# Shaping an antibody against nitrogen regulatory protein P-II

How does an antibody grip a mostly helical surface where acidic and basic side chains lie among aromatic and aliphatic ones? It has to cover the oily patches while leaving each charge either a partner or access to water. That is the problem posed by this site on nitrogen regulatory protein P-II from Sphingomonadaceae.

Target sequence: MSKLVHRKRLEIIADLEMADWLADEAEAVGITHFTIVPTLGGKGVHGRWRNDGIGGQGKCLFLSVTSEARASALIDRIGPLLSDYKIVMDMADVEVLRGDRFQ

Starting antibody Fv: VH: QVQLVQSGAEVKKPGASVKVSCKASGYNFTTRSIEWVRQAPRQGLEWMGEISPAVAFPRLNQKFKDRVTMTRDTSTSTVYMELSSLRSEDTAVYYCARINASGSLAYWGQGTLVTVSS VL: DIVMTQTPLSLSVTPGQPASISCRSSQSFLDSDAAAFLYWYLHKPGQPPQLLIYELSNRYSGVPDRFSGSGSGTDFTLKISRVEAEDVGVYYCMQSLKWPYTFGGGTKVEIK

All structures here are computed, and every verdict on binding is drawn from those models rather than measured. Antibody residues are marked heavy or light and numbered sequentially along each chain. Each candidate is made from the current lead, which at first is the starting design.

1. Q: Do heavy V55I and heavy I99L together improve, impair or maintain binding? A: They likely improve it. In CDR-H3, heavy I99 only grazes target R77, whereas leucine rests against target A28. In CDR-H2, heavy I55 keeps valine's packing on target W21 and Y85 and its backbone hydrogen bond to Y85, but leaves L81. Hydrogen bonds from heavy S33 to target R77 and light D33 to target S67 disappear. Better nonpolar fit may outweigh these losses, though neither change can be credited alone. Both are carried forward.

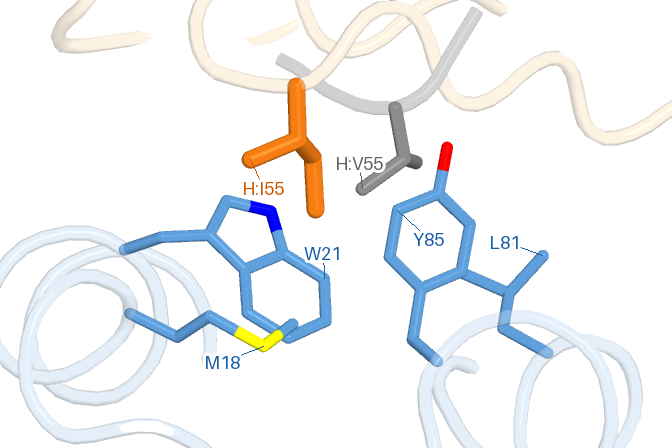
Heavy V55I near target W21, L81 and Y85, with the old side chain gray, the new one orange and target residues blue. Only one of the repeated predictions is pictured each time, with dashes for its possible hydrogen bonds; only those that persist from model to model count as bonds in the text.

2. Q: Is it correct that heavy R59K outperforms the current lead? A: No, it is predicted to underperform. Both side chains form a salt bridge with target E25, hydrogen-bond to the backbone of target R77 and lie against that residue despite its like charge. The contacts do not explain the preference for arginine.

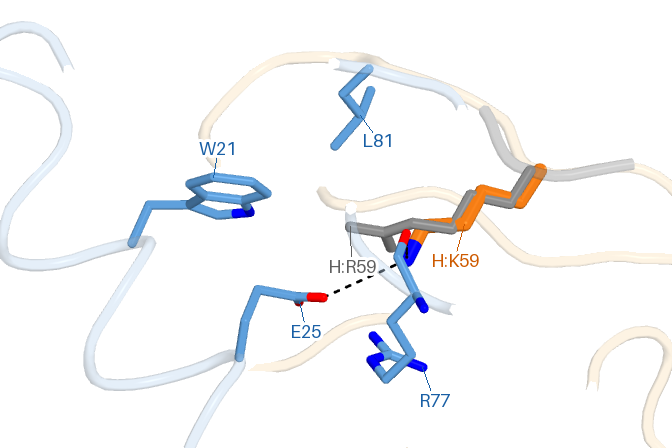
Heavy R59K with target E25 and R77.

3. Q: Does heavy L99D hurt or help? A: It is predicted to hurt greatly. Leucine covers target A28, while the aspartate variant cannot be placed reliably on the target. Burying a charge against alanine's methyl group is probably costly.

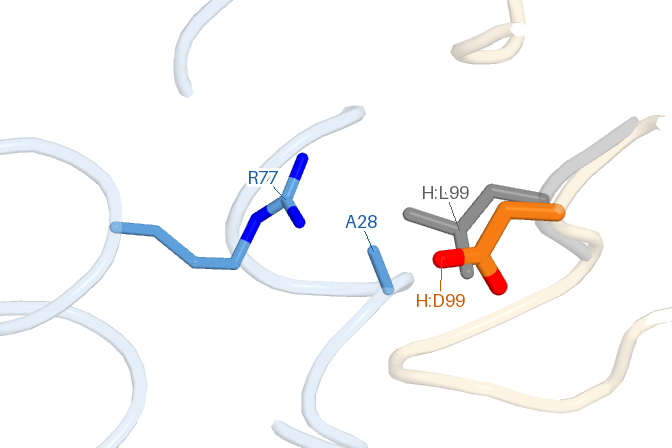
Heavy L99D laid onto the earlier design's pose, with target A28 and R77.

4. Q: Were the antibody to carry heavy S52F and heavy F57Y, how would it fare? A: Likely far worse than the current lead. Heavy S52 hydrogen-bonds to target W21, and heavy F57 lies against target L81 and Y85. The candidate has no dependable binding pose. Crowding beside the tryptophan or a hydroxyl in the oily patch could be responsible.

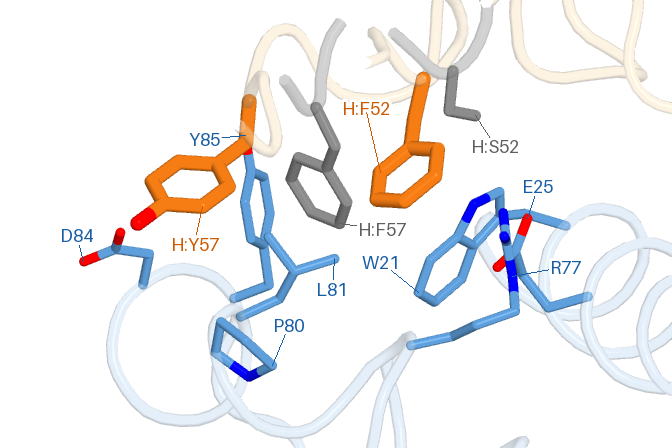
Heavy S52F and F57Y with target W21, P80, L81 and Y85.

5. Q: Will the target be bound less tightly after light F37W? A: Yes, far less tightly, by prediction. Light F37 in CDR-L1 nestles among target V29, A69, R70 and A73. With tryptophan the modelled complex becomes uncertain, suggesting that the larger ring does not fit.

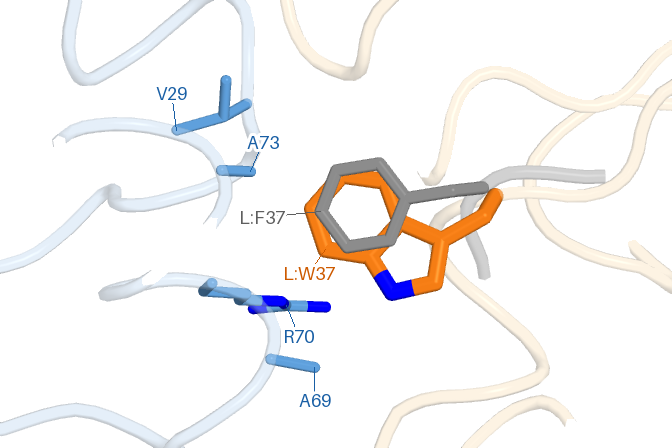
Light F37W with target V29, A69, R70 and A73.

6. Q: Does light L97Y reduce binding? A: No, predicted binding holds. This CDR-L3 leucine brushes target D76, while tyrosine settles against target A69. The new contact brings no clear benefit, and the change is not kept.

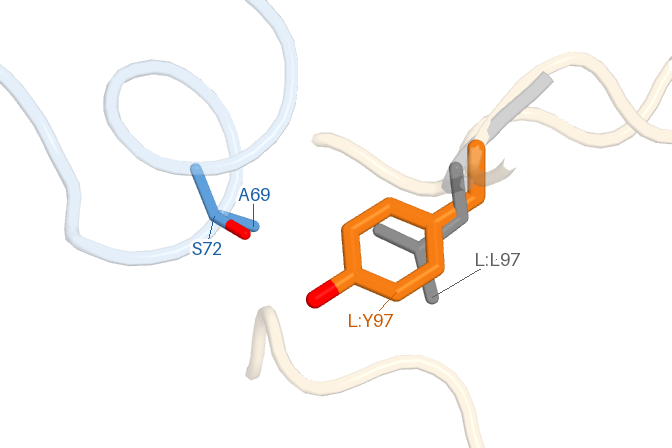
Light L97Y with target A69 and S72.

7. Q: Would you expect light W99F to improve, impair or maintain binding? A: It likely improves it. In the current lead, this CDR-L3 tryptophan hardly reaches target D76. Phenylalanine packs against target D76 and R77, and its backbone hydrogen-bonds to D76, although light D33 loses its salt bridge to target R70. The smaller ring may let the loop sit closer. This candidate becomes the current lead.

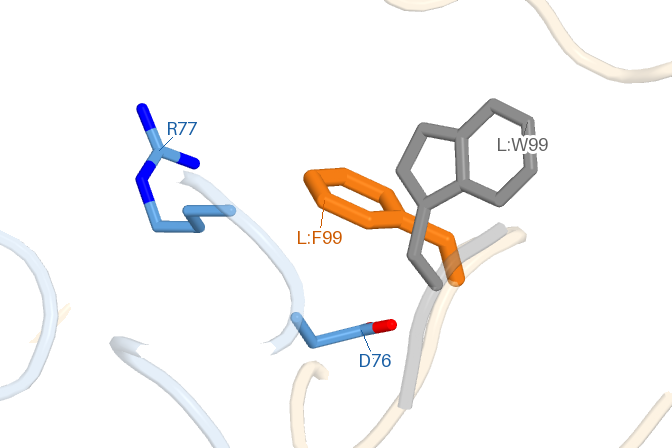
Light W99F with target D76 and R77.

8. Q: Is it correct that light A36S beats the current lead? A: No, the two are predicted to be on par. Either residue only skims target R70, so the hydroxyl appears to add little. Alanine stays.

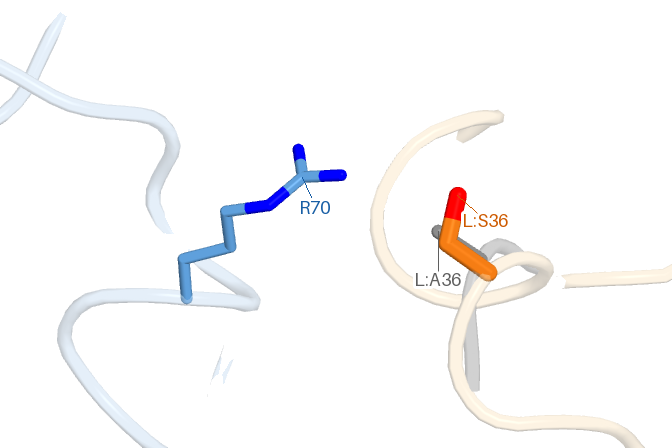
Light A36S with target R70.

9. Q: Do heavy I55P and heavy L99D hurt or help? A: They are predicted to hurt greatly. Heavy I55 rests on target W21 and Y85, and heavy L99 now lightly touches target A28 and R77. The candidate yields no trustworthy pose. Aspartate alone is very damaging in candidate 3, so proline's share is unknown.

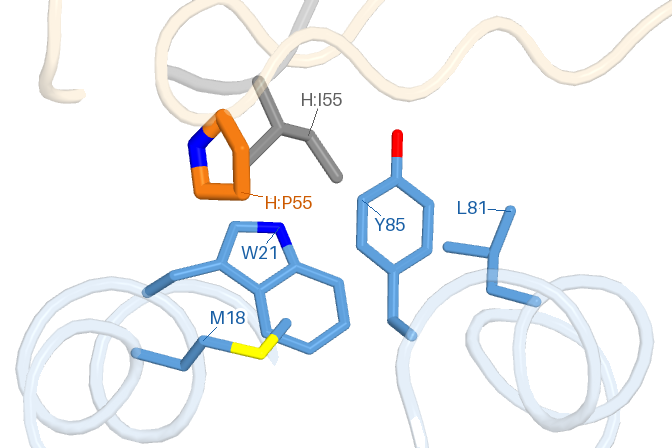
Heavy I55P with target W21, L81 and Y85.

10. Q: With heavy S33W, how would the antibody fare? A: Likely far worse. The small CDR-H1 serine sits just within reach of target E25 and R77, which form salt bridges with CDR-H2. No reliable pose emerges with tryptophan, plausibly because it crowds this charged cluster.

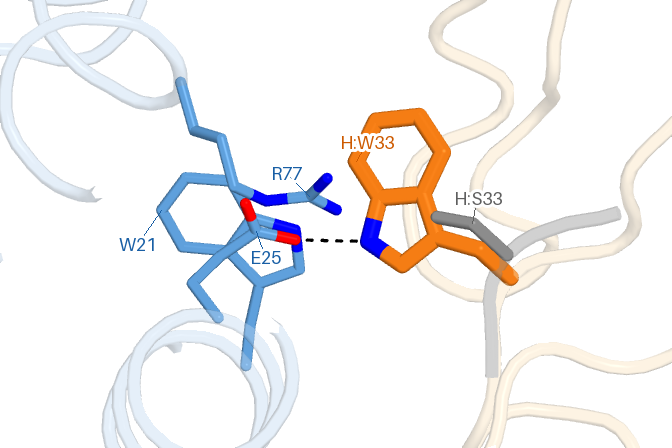
Heavy S33W with target W21, E25 and R77.

11. Q: Will the target be held less tightly after heavy R32Y and light F99W? A: Yes, less tightly in the model. Heavy R32 forms a salt bridge with target E27, while tyrosine finds no lasting contact. Light W99 packs on target D76 but lacks phenylalanine's backbone hydrogen bond and its packing on target R77. Heavy I55 gains contact with target L81. Since this candidate undoes an earlier gain, the cost of losing arginine is unclear.

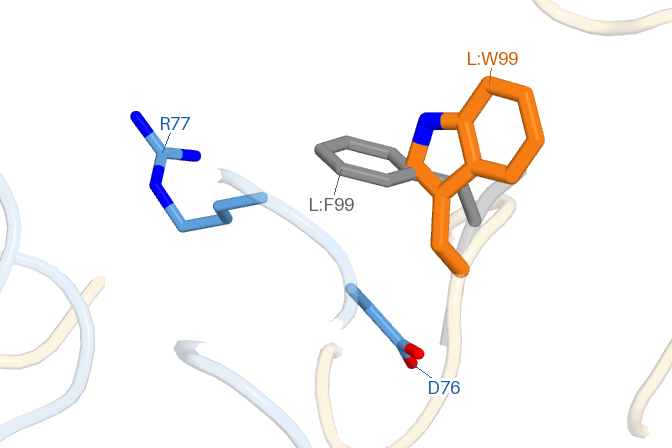
Light F99W with target D76 and R77.

12. Q: Does light F99E reduce binding? A: Yes, predicted binding falls sharply. Phenylalanine's contacts with target D76 and R77 vanish, and glutamate makes no steady ones, perhaps because D76 repels it. Heavy L99 regains its packing on target A28 and light D33 its salt bridge to target R70, but these do not compensate.

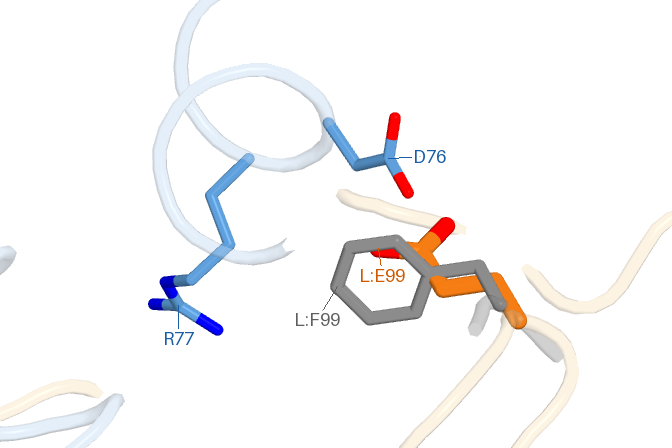
Light F99E with target D76 and R77.

13. Q: Do heavy S33Y and light F37D improve, impair or maintain binding? A: They likely impair it severely. A bulky ring replaces the serine beside target E25 and R77, and a charge replaces the ring covering target V29, A69, R70 and A73. The candidate cannot be positioned with confidence, and either change could be the cause.

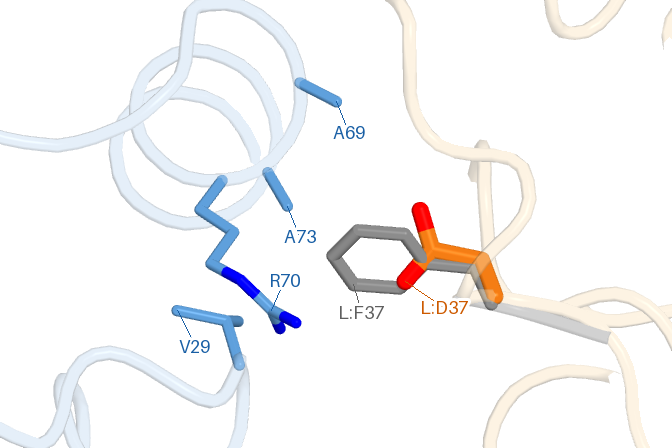
Light F37D laid onto the earlier design's pose, with target V29, A69, R70 and A73.

14. Q: Is it correct that heavy N28P outperforms the current lead? A: No, computed performance is about equal. Neither residue at this CDR-H1 position steadily touches the target, which may explain the tolerance. The change is set aside.

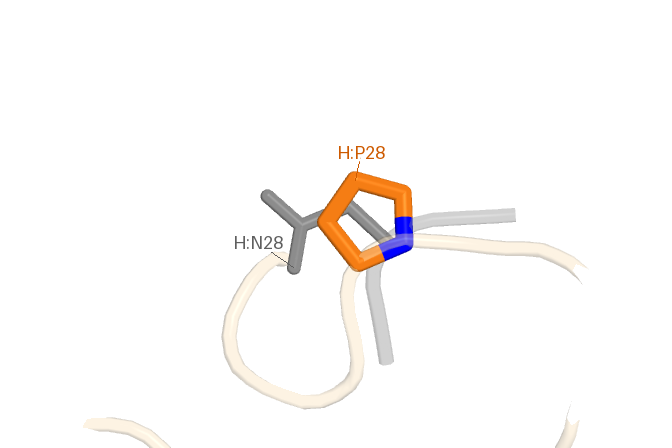
Heavy N28P, with no target residue close enough to draw.

15. Q: Do heavy T31S and heavy N100D hurt or help? A: Neither, by prediction. Before and after, heavy position 31 only grazes target D24, and heavy position 100 target A28. Heavy L99 gains packing on target A28 and light D33 a salt bridge to target R70, while light F99 loses its hydrogen bond to target D76. The current lead stands.

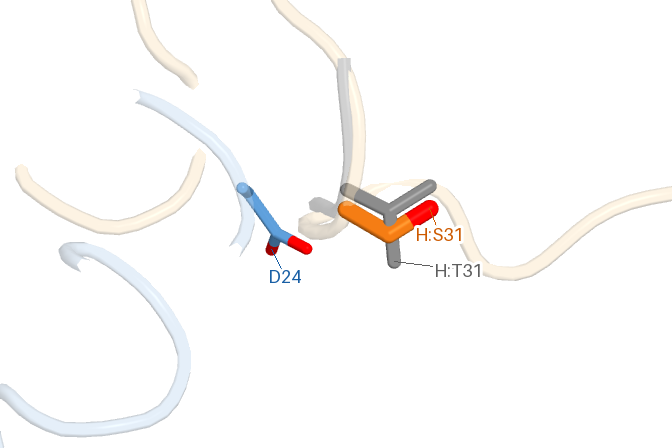
Heavy T31S with target D24.

16. Q: Were the antibody to carry heavy L105F, how would it fare? A: Likely better than the current lead. Neither side chain at this CDR-H3 position has a steady target contact, so the effect is presumably indirect, perhaps through support of the loop. Heavy L99 gains packing on target A28, light D33 pairs with target R70, and light F99 loses its hydrogen bond to target D76. Candidate 15 shows the same shifts without a gain, so they cannot be the whole explanation. The change is kept.

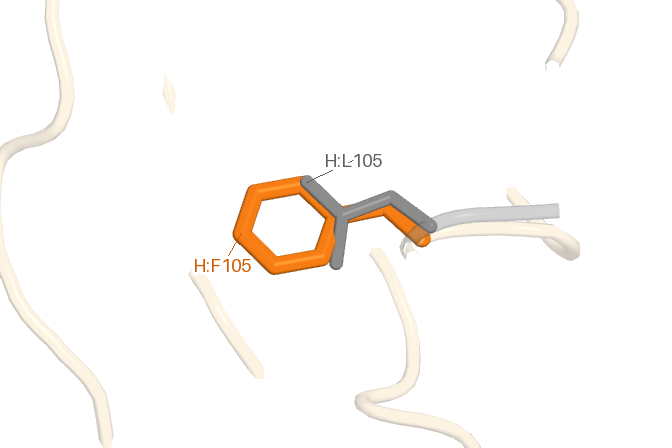
Heavy L105F, with no target residue close enough to draw.

17. Q: Will the target be bound less tightly after heavy S33A and heavy G103A? A: Yes, weaker binding is expected. Heavy A33 still brushes target R77 but no longer E25, and heavy A103 keeps glycine's backbone hydrogen bond to target A28. Backbone hydrogen bonds appear from heavy S102 to target A28 and from light F99 to target D76, yet heavy L99 and A101 stop packing on target A28 and E27, respectively. The lost packing may matter more, though neither change is tested alone.

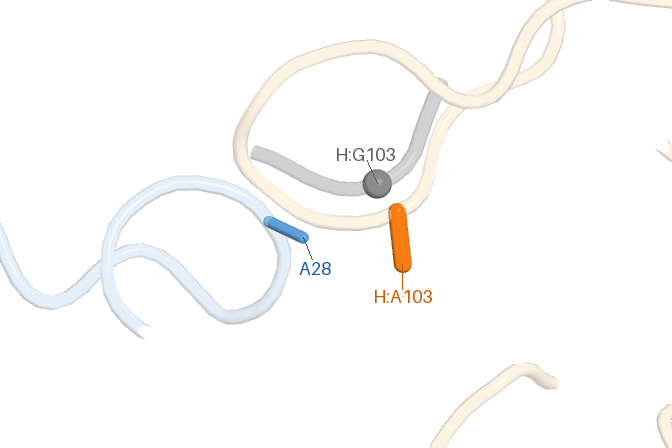
Heavy G103A with target A28.

The best design overall is candidate 16, which carries heavy V55I, I99L and L105F with light W99F. It is predicted to bind far better than the start, with a confidently modelled interface.

Final sequence: VH: QVQLVQSGAEVKKPGASVKVSCKASGYNFTTRSIEWVRQAPRQGLEWMGEISPAIAFPRLNQKFKDRVTMTRDTSTSTVYMELSSLRSEDTAVYYCARLNASGSFAYWGQGTLVTVSS VL: DIVMTQTPLSLSVTPGQPASISCRSSQSFLDSDAAAFLYWYLHKPGQPPQLLIYELSNRYSGVPDRFSGSGSGTDFTLKISRVEAEDVGVYYCMQSLKFPYTFGGGTKVEIK

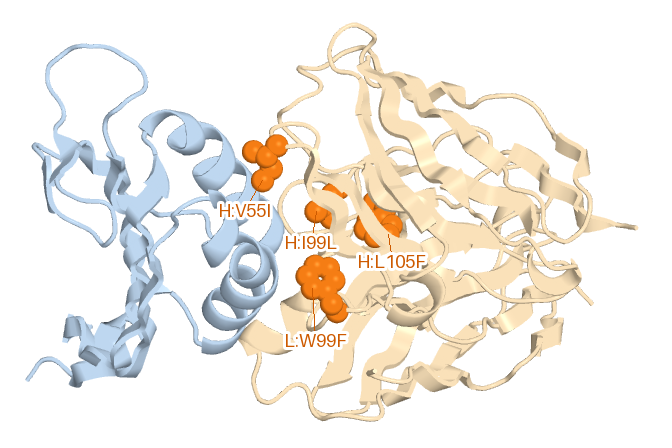
The final complex, with the target pale blue, the antibody pale orange and side chains that differ from the start as orange spheres.

What does this target want? The predictions favor nonpolar side chains of well-matched size: heavy I55 and F57 over target W21, P80, L81 and Y85, and heavy L99 on target A28. They prefer phenylalanine to tryptophan both at light 37, against target V29, A69, R70 and A73, and at light 99, against target D76 and R77. They also favor phenylalanine at heavy 105, away from direct contact.

Around this packing, the favored model pairs charges: heavy R32 with target D24 and E27, heavy E50 with target R77, light D33 with target R70, and heavy R59, in preference to lysine, with target E25. Heavy S52 hydrogen-bonds to target W21, and the backbones of heavy S102 and G103 bond to those of target E27 and A28. The predictions argue against acidic residues at heavy 99 or light 99, and against added bulk at heavy 33 or light 37.